Interviewer: An aspartate stands out on this target, a negative charge in a loop between an isoleucine and a leucine. The protein is ABC-three component system middle component 6, from Leptospira meyeri, and the binder is an antibody Fv, numbered sequentially along each chain.

The target sequence is: MIMPSKVIKPKDSLVNIGHSIIQILITESRSIDELLEILQNGSLSIDLEKLYLTLNFLFQIDLIEIEDETQKIILKQPQI

The starting design is: VH: EVQLVESGGGLVQPGGSLRLSCAASGFTFSSNYMSWVRQAPGKGLEWVSVIYNGGSTNYADSVKGRFTISRHNSKNTLYLQMNSLRAEDTAVYYCARSSYPMGVWGQGTTVTVSS VL: DIVMTQSPSFLSASVGDRVTITCRASQGEGESFVAWYQQKPGKAPKLLIYANDFLASGVPSRFSGSGSGTEFTLTISSLQPEDFATYYCQQTSLSSPATFGQGTKLEIK

The two are predicted to dock like this:
């Protein structure tokens, strides 16, 4: 059972958490477990349910993908 | 080299139809959302439509019911079927990779709807 | 529907100036990512900034983004001759995949 916060502060919104995930992924791809650990060591109130919701948001706007072999999350940086 | 090339634009009378194509190369087409964005002469950018990896779609209210976005993944081609065209549909039509951010754009194809 | 309003609509500036362009969302505090695009006459738009403040690859560091909630800014720290163009913001959210601002035309003084 996931116990999400009953009060979501602006810094804990999907956009703010998503921004933090992008900062992590810019430097290196990460597994879901690695992302959760890094985010929980920061100032964000996050559990696995919130992380999945945020990752789904980033998928829907086409910013991330999953590498098939490693199952790591990769930032789809814009090319030019 | 990542590239998008639109074609199919032209002059058409109000009420007519056109089908635009966008040929993609240099990336895995089937793994990317694809969008159409238009720009009327002297005006700003207007999002038209998106097609997702799984084939679901979304449209701006101004074109809903008249335009149909589609893709053929094995041909690396995006399409826009435009029916019941109106003068206000006159624009340069761009295809773009993704719905956000749009990092790769084609050069555009011009659609003119005029009597 | 989310409306993105840019200000100013028109800006005249000199080479070397610091320029700031603002984009405001009609709703969705904390709910939108914003991207910024540059467009020169006869050309397709070019991505500058995504996810509010991340610089796209190959874009000069004089460009920066900031903001959250409903107010977002693009800043050019020292204007160069090649920066004269029209700039657009674009928002995205779960309910609205793409909405562009009306544009800001930046001209040389």
């Amino acid at each position: 059972m996931i116990m999400p916060s009953k009060v979501i502060k602006p810094k804990d919104s999907l956009v703010n958490i998503g921004h933090s995930i992008i900062q992590i992924l810019i430097t290196e791809s990460r597994s879901i477990d690695e992302l959760l650990e890094i985010l929980q060591n920061g100032s964000l109130s996050i559990d696995l349910e919130k992380l999945y919701l945020t990752l789904n948001f980033l998928f829907q706007i086409d910013l991330i993908e999953i590498e098939d072999e490693t199952q790591k999350i990769i930032l789809k940086q814009p090319q030019i | 080299e990542v590239q998008l090339v639109e074609s199919g634009g032209g002059l058409v009378q109000p009420g007519g139809s056109l089908r635009l194509s966008c040929a993609a190369s240099g990336f895995t087409f089937s793994s990317n959302y694809m969008s159409w964005v238009r720009q009327a002469p002297g005006k700003g950018l207007e999002w038209v439509s998106v097609i997702y990896n799984g084939g679901s779609t979304n449209y701006a209210d101004s074109v809903k019911g008249r335009f149909t976005i589609s893709r053929h993944n094995s041909k690396n081609t995006l399409y826009l079927q435009m029916n019941s065209l109106r003068a206000e549909d006159t624009a340069v039509y761009y295809c773009a990779r993704s719905s956000y951010p749009m990092g790769v754009w084609g050069q555009g194809t011009t659609v003119t709807v005029s009597s | 529907d989310i409306v993105m309003t840019q200000s100013p609509s028109f800006l005249s500036a000199s080479v070397g100036d610091r320029v700031t362009i603002t984009c405001r969302a009609s709703q969705g505090e904390g709910e939108s990512f914003v991207a910024w695009y540059q467009q020169k006459p006869g050309k397709a738009p070019k991505l500058l900034i995504y996810a509010n403040d991340f610089l796209a690859s190959g874009v000069p560091s004089r460009f920066s983004g900031s903001g959250s909630g409903t107010e977002f800014t693009l800043t050019i720290s020292s204007l160069q001759p090649e920066d004269f163009a029209t700039y657009y913001c674009q928002q995205t959210s779960l309910s609205s995949p793409a909405t562009f601002g009306q544009g800001t035309k930046l001209e040389i003084k």

How do they meet?

Designer: Every structure and binding effect here is computed, with nothing measured. The heavy chain meets that aspartate, target Asp62, and its neighbours. The light chain covers a largely nonpolar helical surface, including target Ile22, Phe57 and Ile61, and both chains reach Pro78 in the target's tail.

Interviewer: What happens with serine in place of light Phe33 and threonine in place of light Asp53?

Designer: The mutant is far less likely to bind, by the model. Light Phe33, in CDR-L1, nestles among target Val15, Gly18, His19, Ile22, Phe57, Leu58 and Ile61, while light Asp53, in CDR-L2, hydrogen-bonds to target His19. The mutant has no reliable placement. Serine probably leaves that pocket empty, but either edit could contribute.

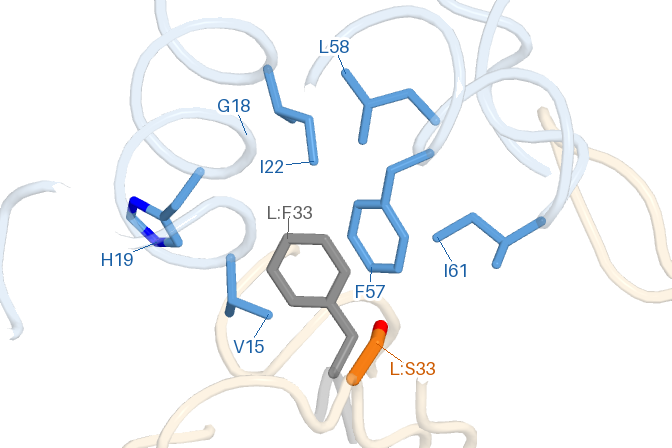
Serine (orange) in place of light Phe33 (gray), overlaid on the earlier pose, with target residues including His19, Ile22 and Phe57 in blue. Here and below, any dashes link polar atoms that lie close in one sampled model; some don't hold up in repeat predictions, and the text doesn't count them.

Interviewer: And arginine in place of light Ser32?

Designer: By the model, binding is about as likely as before, so the start remains the running best. Either side chain at this CDR-L1 position only grazes target Val15. Light Glu31 gains contacts with target Ser13 and Leu14, and heavy Val2 with target Ile80, without evident benefit.

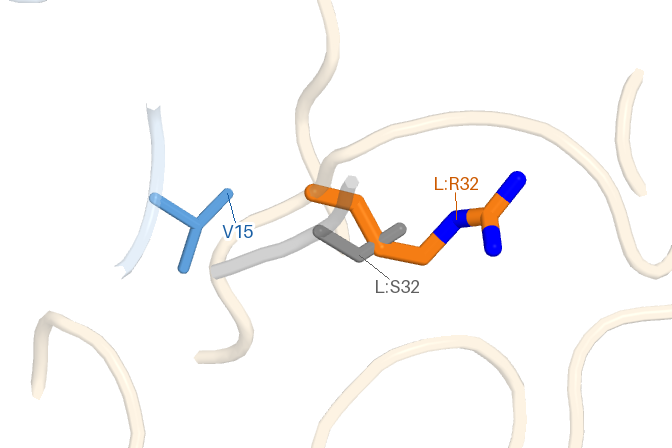
Arginine in place of light Ser32, with target Val15.

Interviewer: What about isoleucine in place of light Tyr50?

Designer: That makes binding far less likely in the model. This framework tyrosine lies against target Leu63 and Pro78, and no dependable arrangement emerges for the mutant. Aromatic rings often stack well on proline, and a shorter, branched side chain may be a poor substitute.

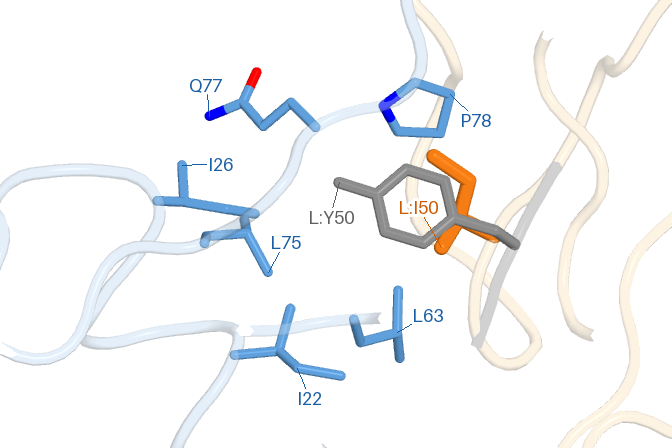
Isoleucine in place of light Tyr50, overlaid on the earlier pose near target Leu63 and Pro78.

Interviewer: How does lysine in place of heavy Ser98 fare?

Designer: It is far less likely to bind, by the model. The CDR-H3 serine hydrogen-bonds to target Asp62, whereas the mutant cannot be placed with confidence. Lysine offers a complementary charge, but is probably too long for a spot that a small hydroxyl already reaches across.

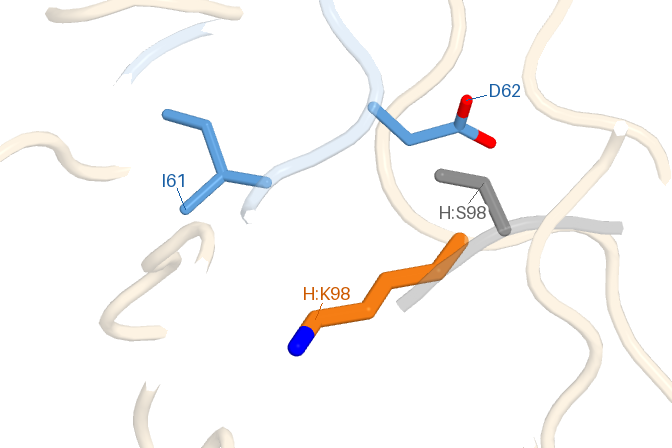
Lysine in place of heavy Ser98, overlaid on the earlier pose with target Ile61 and Asp62.

Interviewer: What of glycine in place of heavy Tyr33, with arginine in place of heavy Asn53?

Designer: This mutant is more likely to bind, by the model, and becomes the running best. In CDR-H1, the tyrosine rests on target Gln60 and Asp62 and hydrogen-bonds to the backbone of target Phe59. Glycine instead bonds to Asp62 through its own backbone.

In CDR-H2, the asparagine has no lasting contact. Arginine forms salt bridges with target Asp62 and Glu65, hydrogen-bonds to the target backbone at Phe59 and Ile64, and leans on Phe59, though it nears the positive target Lys76. Heavy Tyr52 also settles against target Gln60. Removing the ring may give arginine access to the acidic patch, but neither edit can be credited alone.

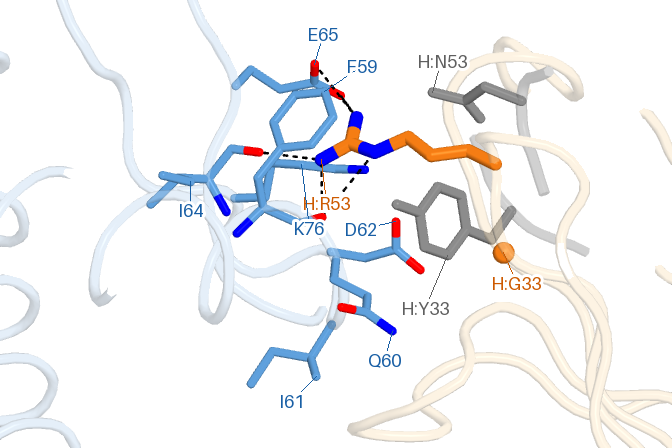
Arginine in place of heavy Asn53 and glycine in place of heavy Tyr33, with target Phe59, Asp62, Glu65 and Lys76.

Interviewer: On that design, what do valine in place of light Glu31 and isoleucine in place of light Tyr50 do?

Designer: They leave it less likely to bind, by the model. The CDR-L1 glutamate contacts target Lys11, while valine just brushes target Val15. Isoleucine meets target Gln79 instead of Leu63 and Pro78, and heavy Pro101 loses Pro78 too. That fits the earlier isoleucine result, although valine may share the cost.

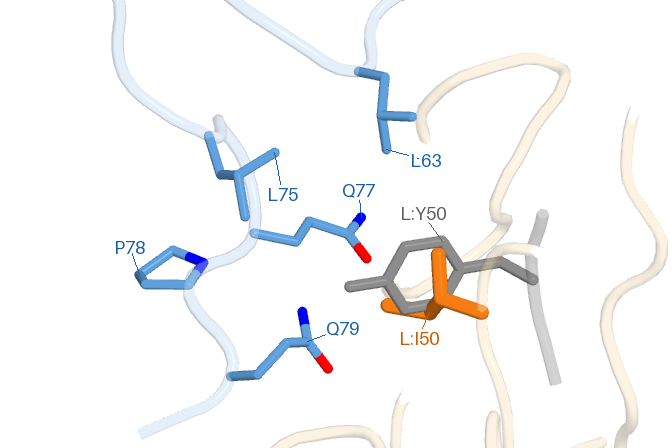
Isoleucine in place of light Tyr50, with target Leu63, Pro78 and Gln79.

Interviewer: And phenylalanine in place of light Gly30, with tyrosine in place of light Phe33?

Designer: Binding becomes far less likely, by the model, with no trustworthy structure. Light Gly30, in CDR-L1, only skims target Val15. A ring there could distort the loop, or tyrosine's hydroxyl could sit badly in the nonpolar pocket. This pair cannot separate those explanations.

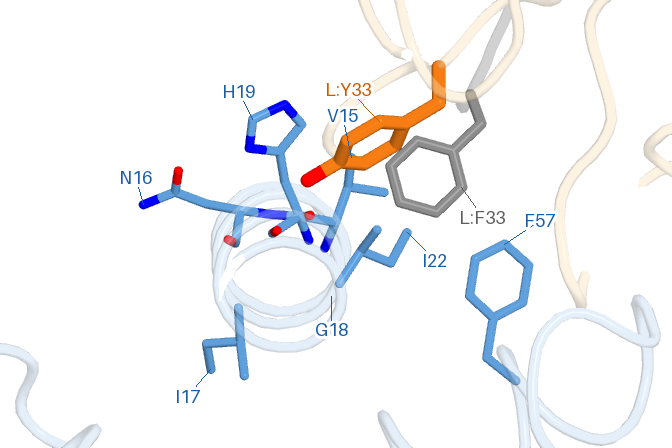
Tyrosine in place of light Phe33, overlaid on the earlier pose near target Val15, Gly18 and Phe57.

Interviewer: What does phenylalanine in place of heavy Ser98 do?

Designer: The model finds it far less likely to bind than the running best, and gives no firm placement. The hydroxyl that bonds to target Asp62 is gone. Together with lysine, this suggests the position needs something small that can hydrogen-bond.

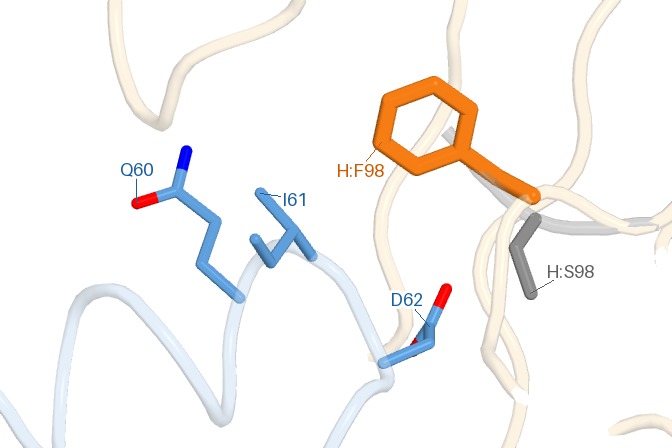
Phenylalanine in place of heavy Ser98, overlaid on the earlier pose with target Gln60, Ile61 and Asp62.

Interviewer: How about isoleucine in place of light Gly30 and lysine in place of light Phe54?

Designer: That pair is far less likely to bind, by the model. Light Phe54, in CDR-L2, covers target His19, Ile22, Gln23 and Ile26 along one helix face. The mutant's contacts are uncertain. Burying a charge there is plausibly costly, but the glycine near target Val15 changes too.

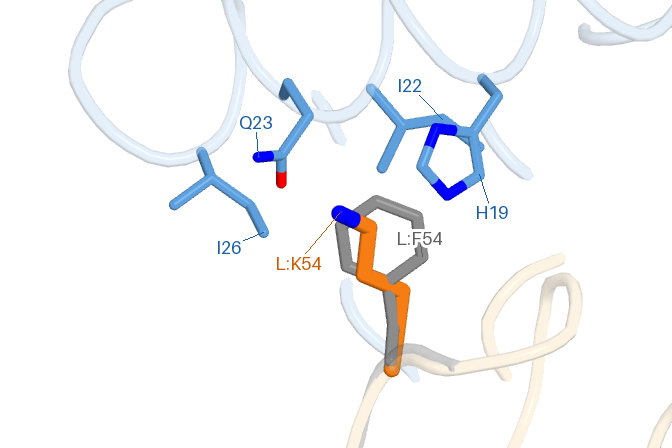
Lysine in place of light Phe54, overlaid on the earlier pose with target His19, Ile22, Gln23 and Ile26.

Interviewer: What comes of tryptophan in place of both heavy Gly103 and light Gly30?

Designer: A mutant far less likely to bind, by the model, with no settled position. Heavy Gly103, in CDR-H3, lies at the fringe of target Gln79 and Ile80, as light Gly30 does with target Val15. Sparse contact need not mean spare room, and either loop may depend on glycine's flexibility.

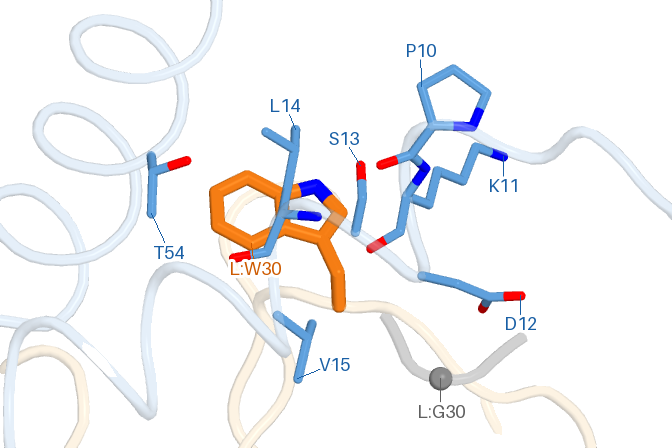
Tryptophan in place of light Gly30, overlaid on the earlier pose near target Lys11, Leu14 and Val15.

Interviewer: And lysine in place of light Tyr50?

Designer: By the model, it is far less likely to bind. The ring against target Leu63 and Pro78 is removed, and no reliable complex results. A flexible, charged chain presumably cannot supply that flat surface.

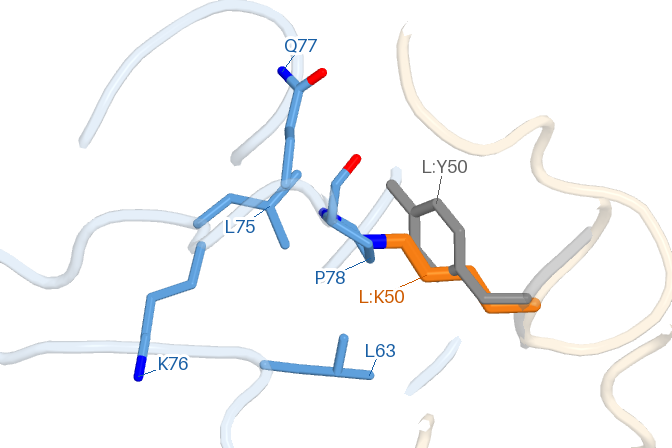
Lysine in place of light Tyr50, overlaid on the earlier pose near target Leu63, Lys76 and Pro78.

Interviewer: What about aspartate in place of heavy Ser99?

Designer: Modelled binding is far less likely. This CDR-H3 serine hydrogen-bonds to the backbone of target Gln60, and the mutant's placement is unresolved. A negative charge so near target Asp62 may be repelled.

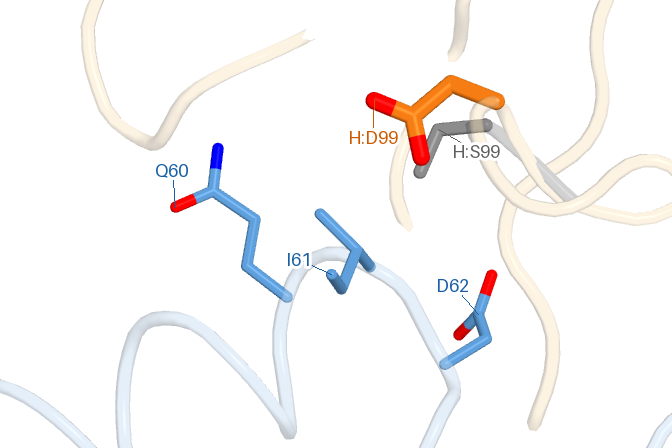
Aspartate in place of heavy Ser99, overlaid on the earlier pose with target Gln60, Ile61 and Asp62.

Interviewer: How do glycine in place of light Tyr50 and asparagine in place of light Ser93 fare?

Designer: The mutant is far less likely to bind, by the model, and lacks a convincing fit. Light Ser93, in CDR-L3, hardly reaches target Phe57. Losing the ring over target Leu63 and Pro78 seems the likelier cause, given the other edits there, though it is not isolated here.

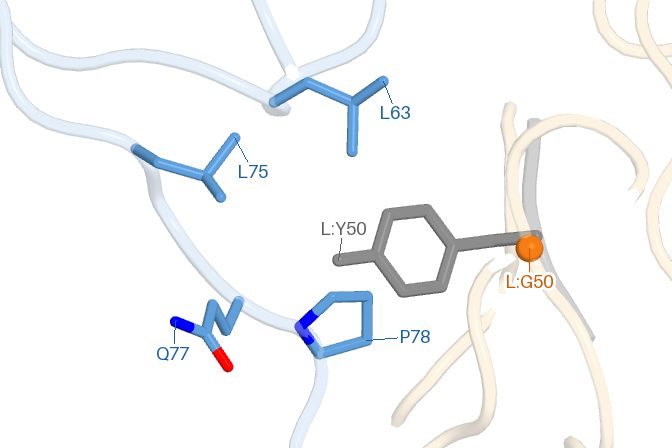
Glycine in place of light Tyr50, overlaid on the earlier pose near target Leu63 and Pro78.

Interviewer: And threonine in place of heavy Ser99, with asparagine in place of light Leu94?

Designer: It is about as likely to bind, by the model, so the running best stays. Threonine loses the bond to target Gln60 and only brushes target Asp62. In CDR-L3, asparagine rests on target Phe57 as leucine does. That bond therefore looks dispensable, which points toward charge as aspartate's problem.

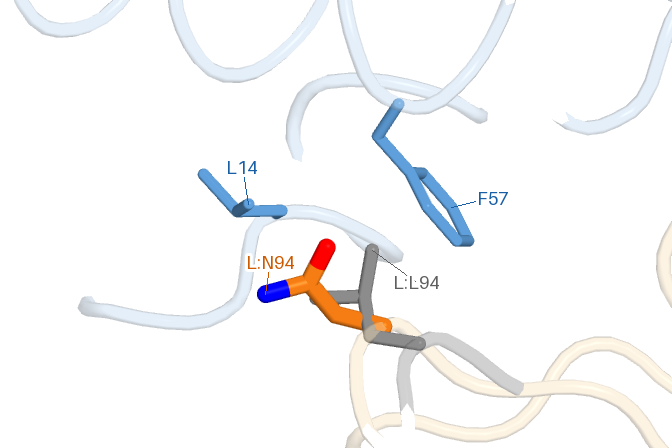
Asparagine in place of light Leu94, with target Leu14 and Phe57.

Interviewer: What happens with isoleucine in place of light Ser57?

Designer: The mutant is more likely to bind, by the model, and becomes the running best. This CDR-L2 position keeps its backbone hydrogen bond with target Pro78, adds another with the backbone of target Ile80, and now lies against target Gln77 and Gln79. Light Ala56 also gains contact with target Pro78, and light Glu31 with target Val15. Isoleucine favors an extended backbone, which may help it line up with the target's tail.

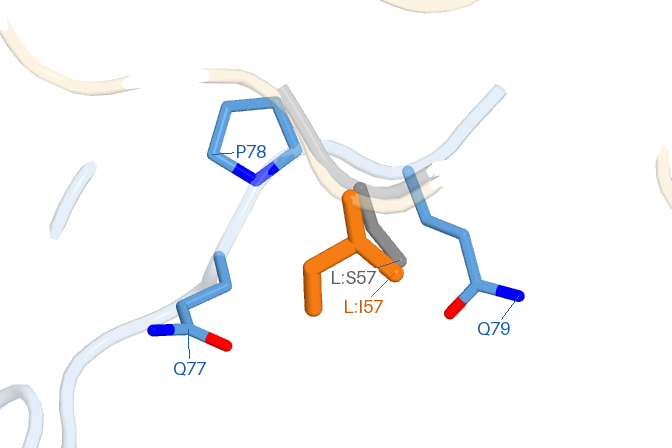
Isoleucine in place of light Ser57, with target Gln77, Pro78 and Gln79.

Interviewer: Which design is best overall?

Designer: The one carrying glycine in place of heavy Tyr33, arginine in place of heavy Asn53 and isoleucine in place of light Ser57. By the model, it is far more likely to bind than the start, and its interface is predicted with confidence.

Its sequence is: VH: EVQLVESGGGLVQPGGSLRLSCAASGFTFSSNGMSWVRQAPGKGLEWVSVIYRGGSTNYADSVKGRFTISRHNSKNTLYLQMNSLRAEDTAVYYCARSSYPMGVWGQGTTVTVSS VL: DIVMTQSPSFLSASVGDRVTITCRASQGEGESFVAWYQQKPGKAPKLLIYANDFLAIGVPSRFSGSGSGTEFTLTISSLQPEDFATYYCQQTSLSSPATFGQGTKLEIK

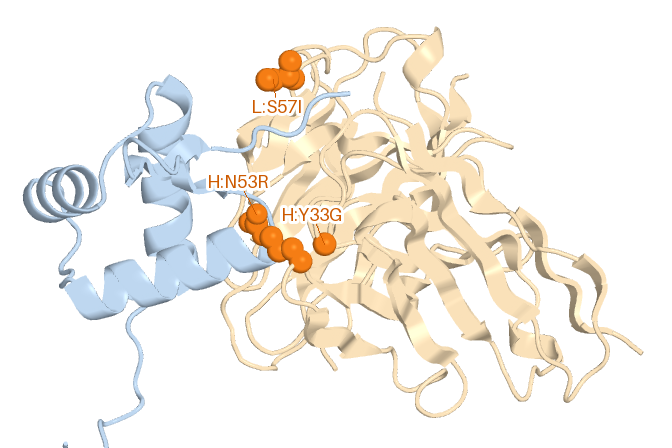
The final complex, with the target pale blue, the binder pale orange and the changed side chains as orange spheres.

Interviewer: So what does this target want from a binder?

Designer: The predictions favor aromatic cover for its nonpolar surfaces: light Tyr50 over target Leu63 and Pro78, and light Phe33 and Phe54 on the helices, though the evidence for those phenylalanines comes from paired edits. Around target Asp62, they favor the small hydroxyl of heavy Ser98, and heavy Arg53 together with heavy Gly33. Along the tail, they favor nonpolar light Ile57 with backbone pairing.

They argue against replacing those rings, putting bulk at heavy position 98 or adding negative charge at heavy position 99. Light Gly30 is also safer kept, since every mutant enlarging it is predicted to be far less likely to bind, although always alongside another edit.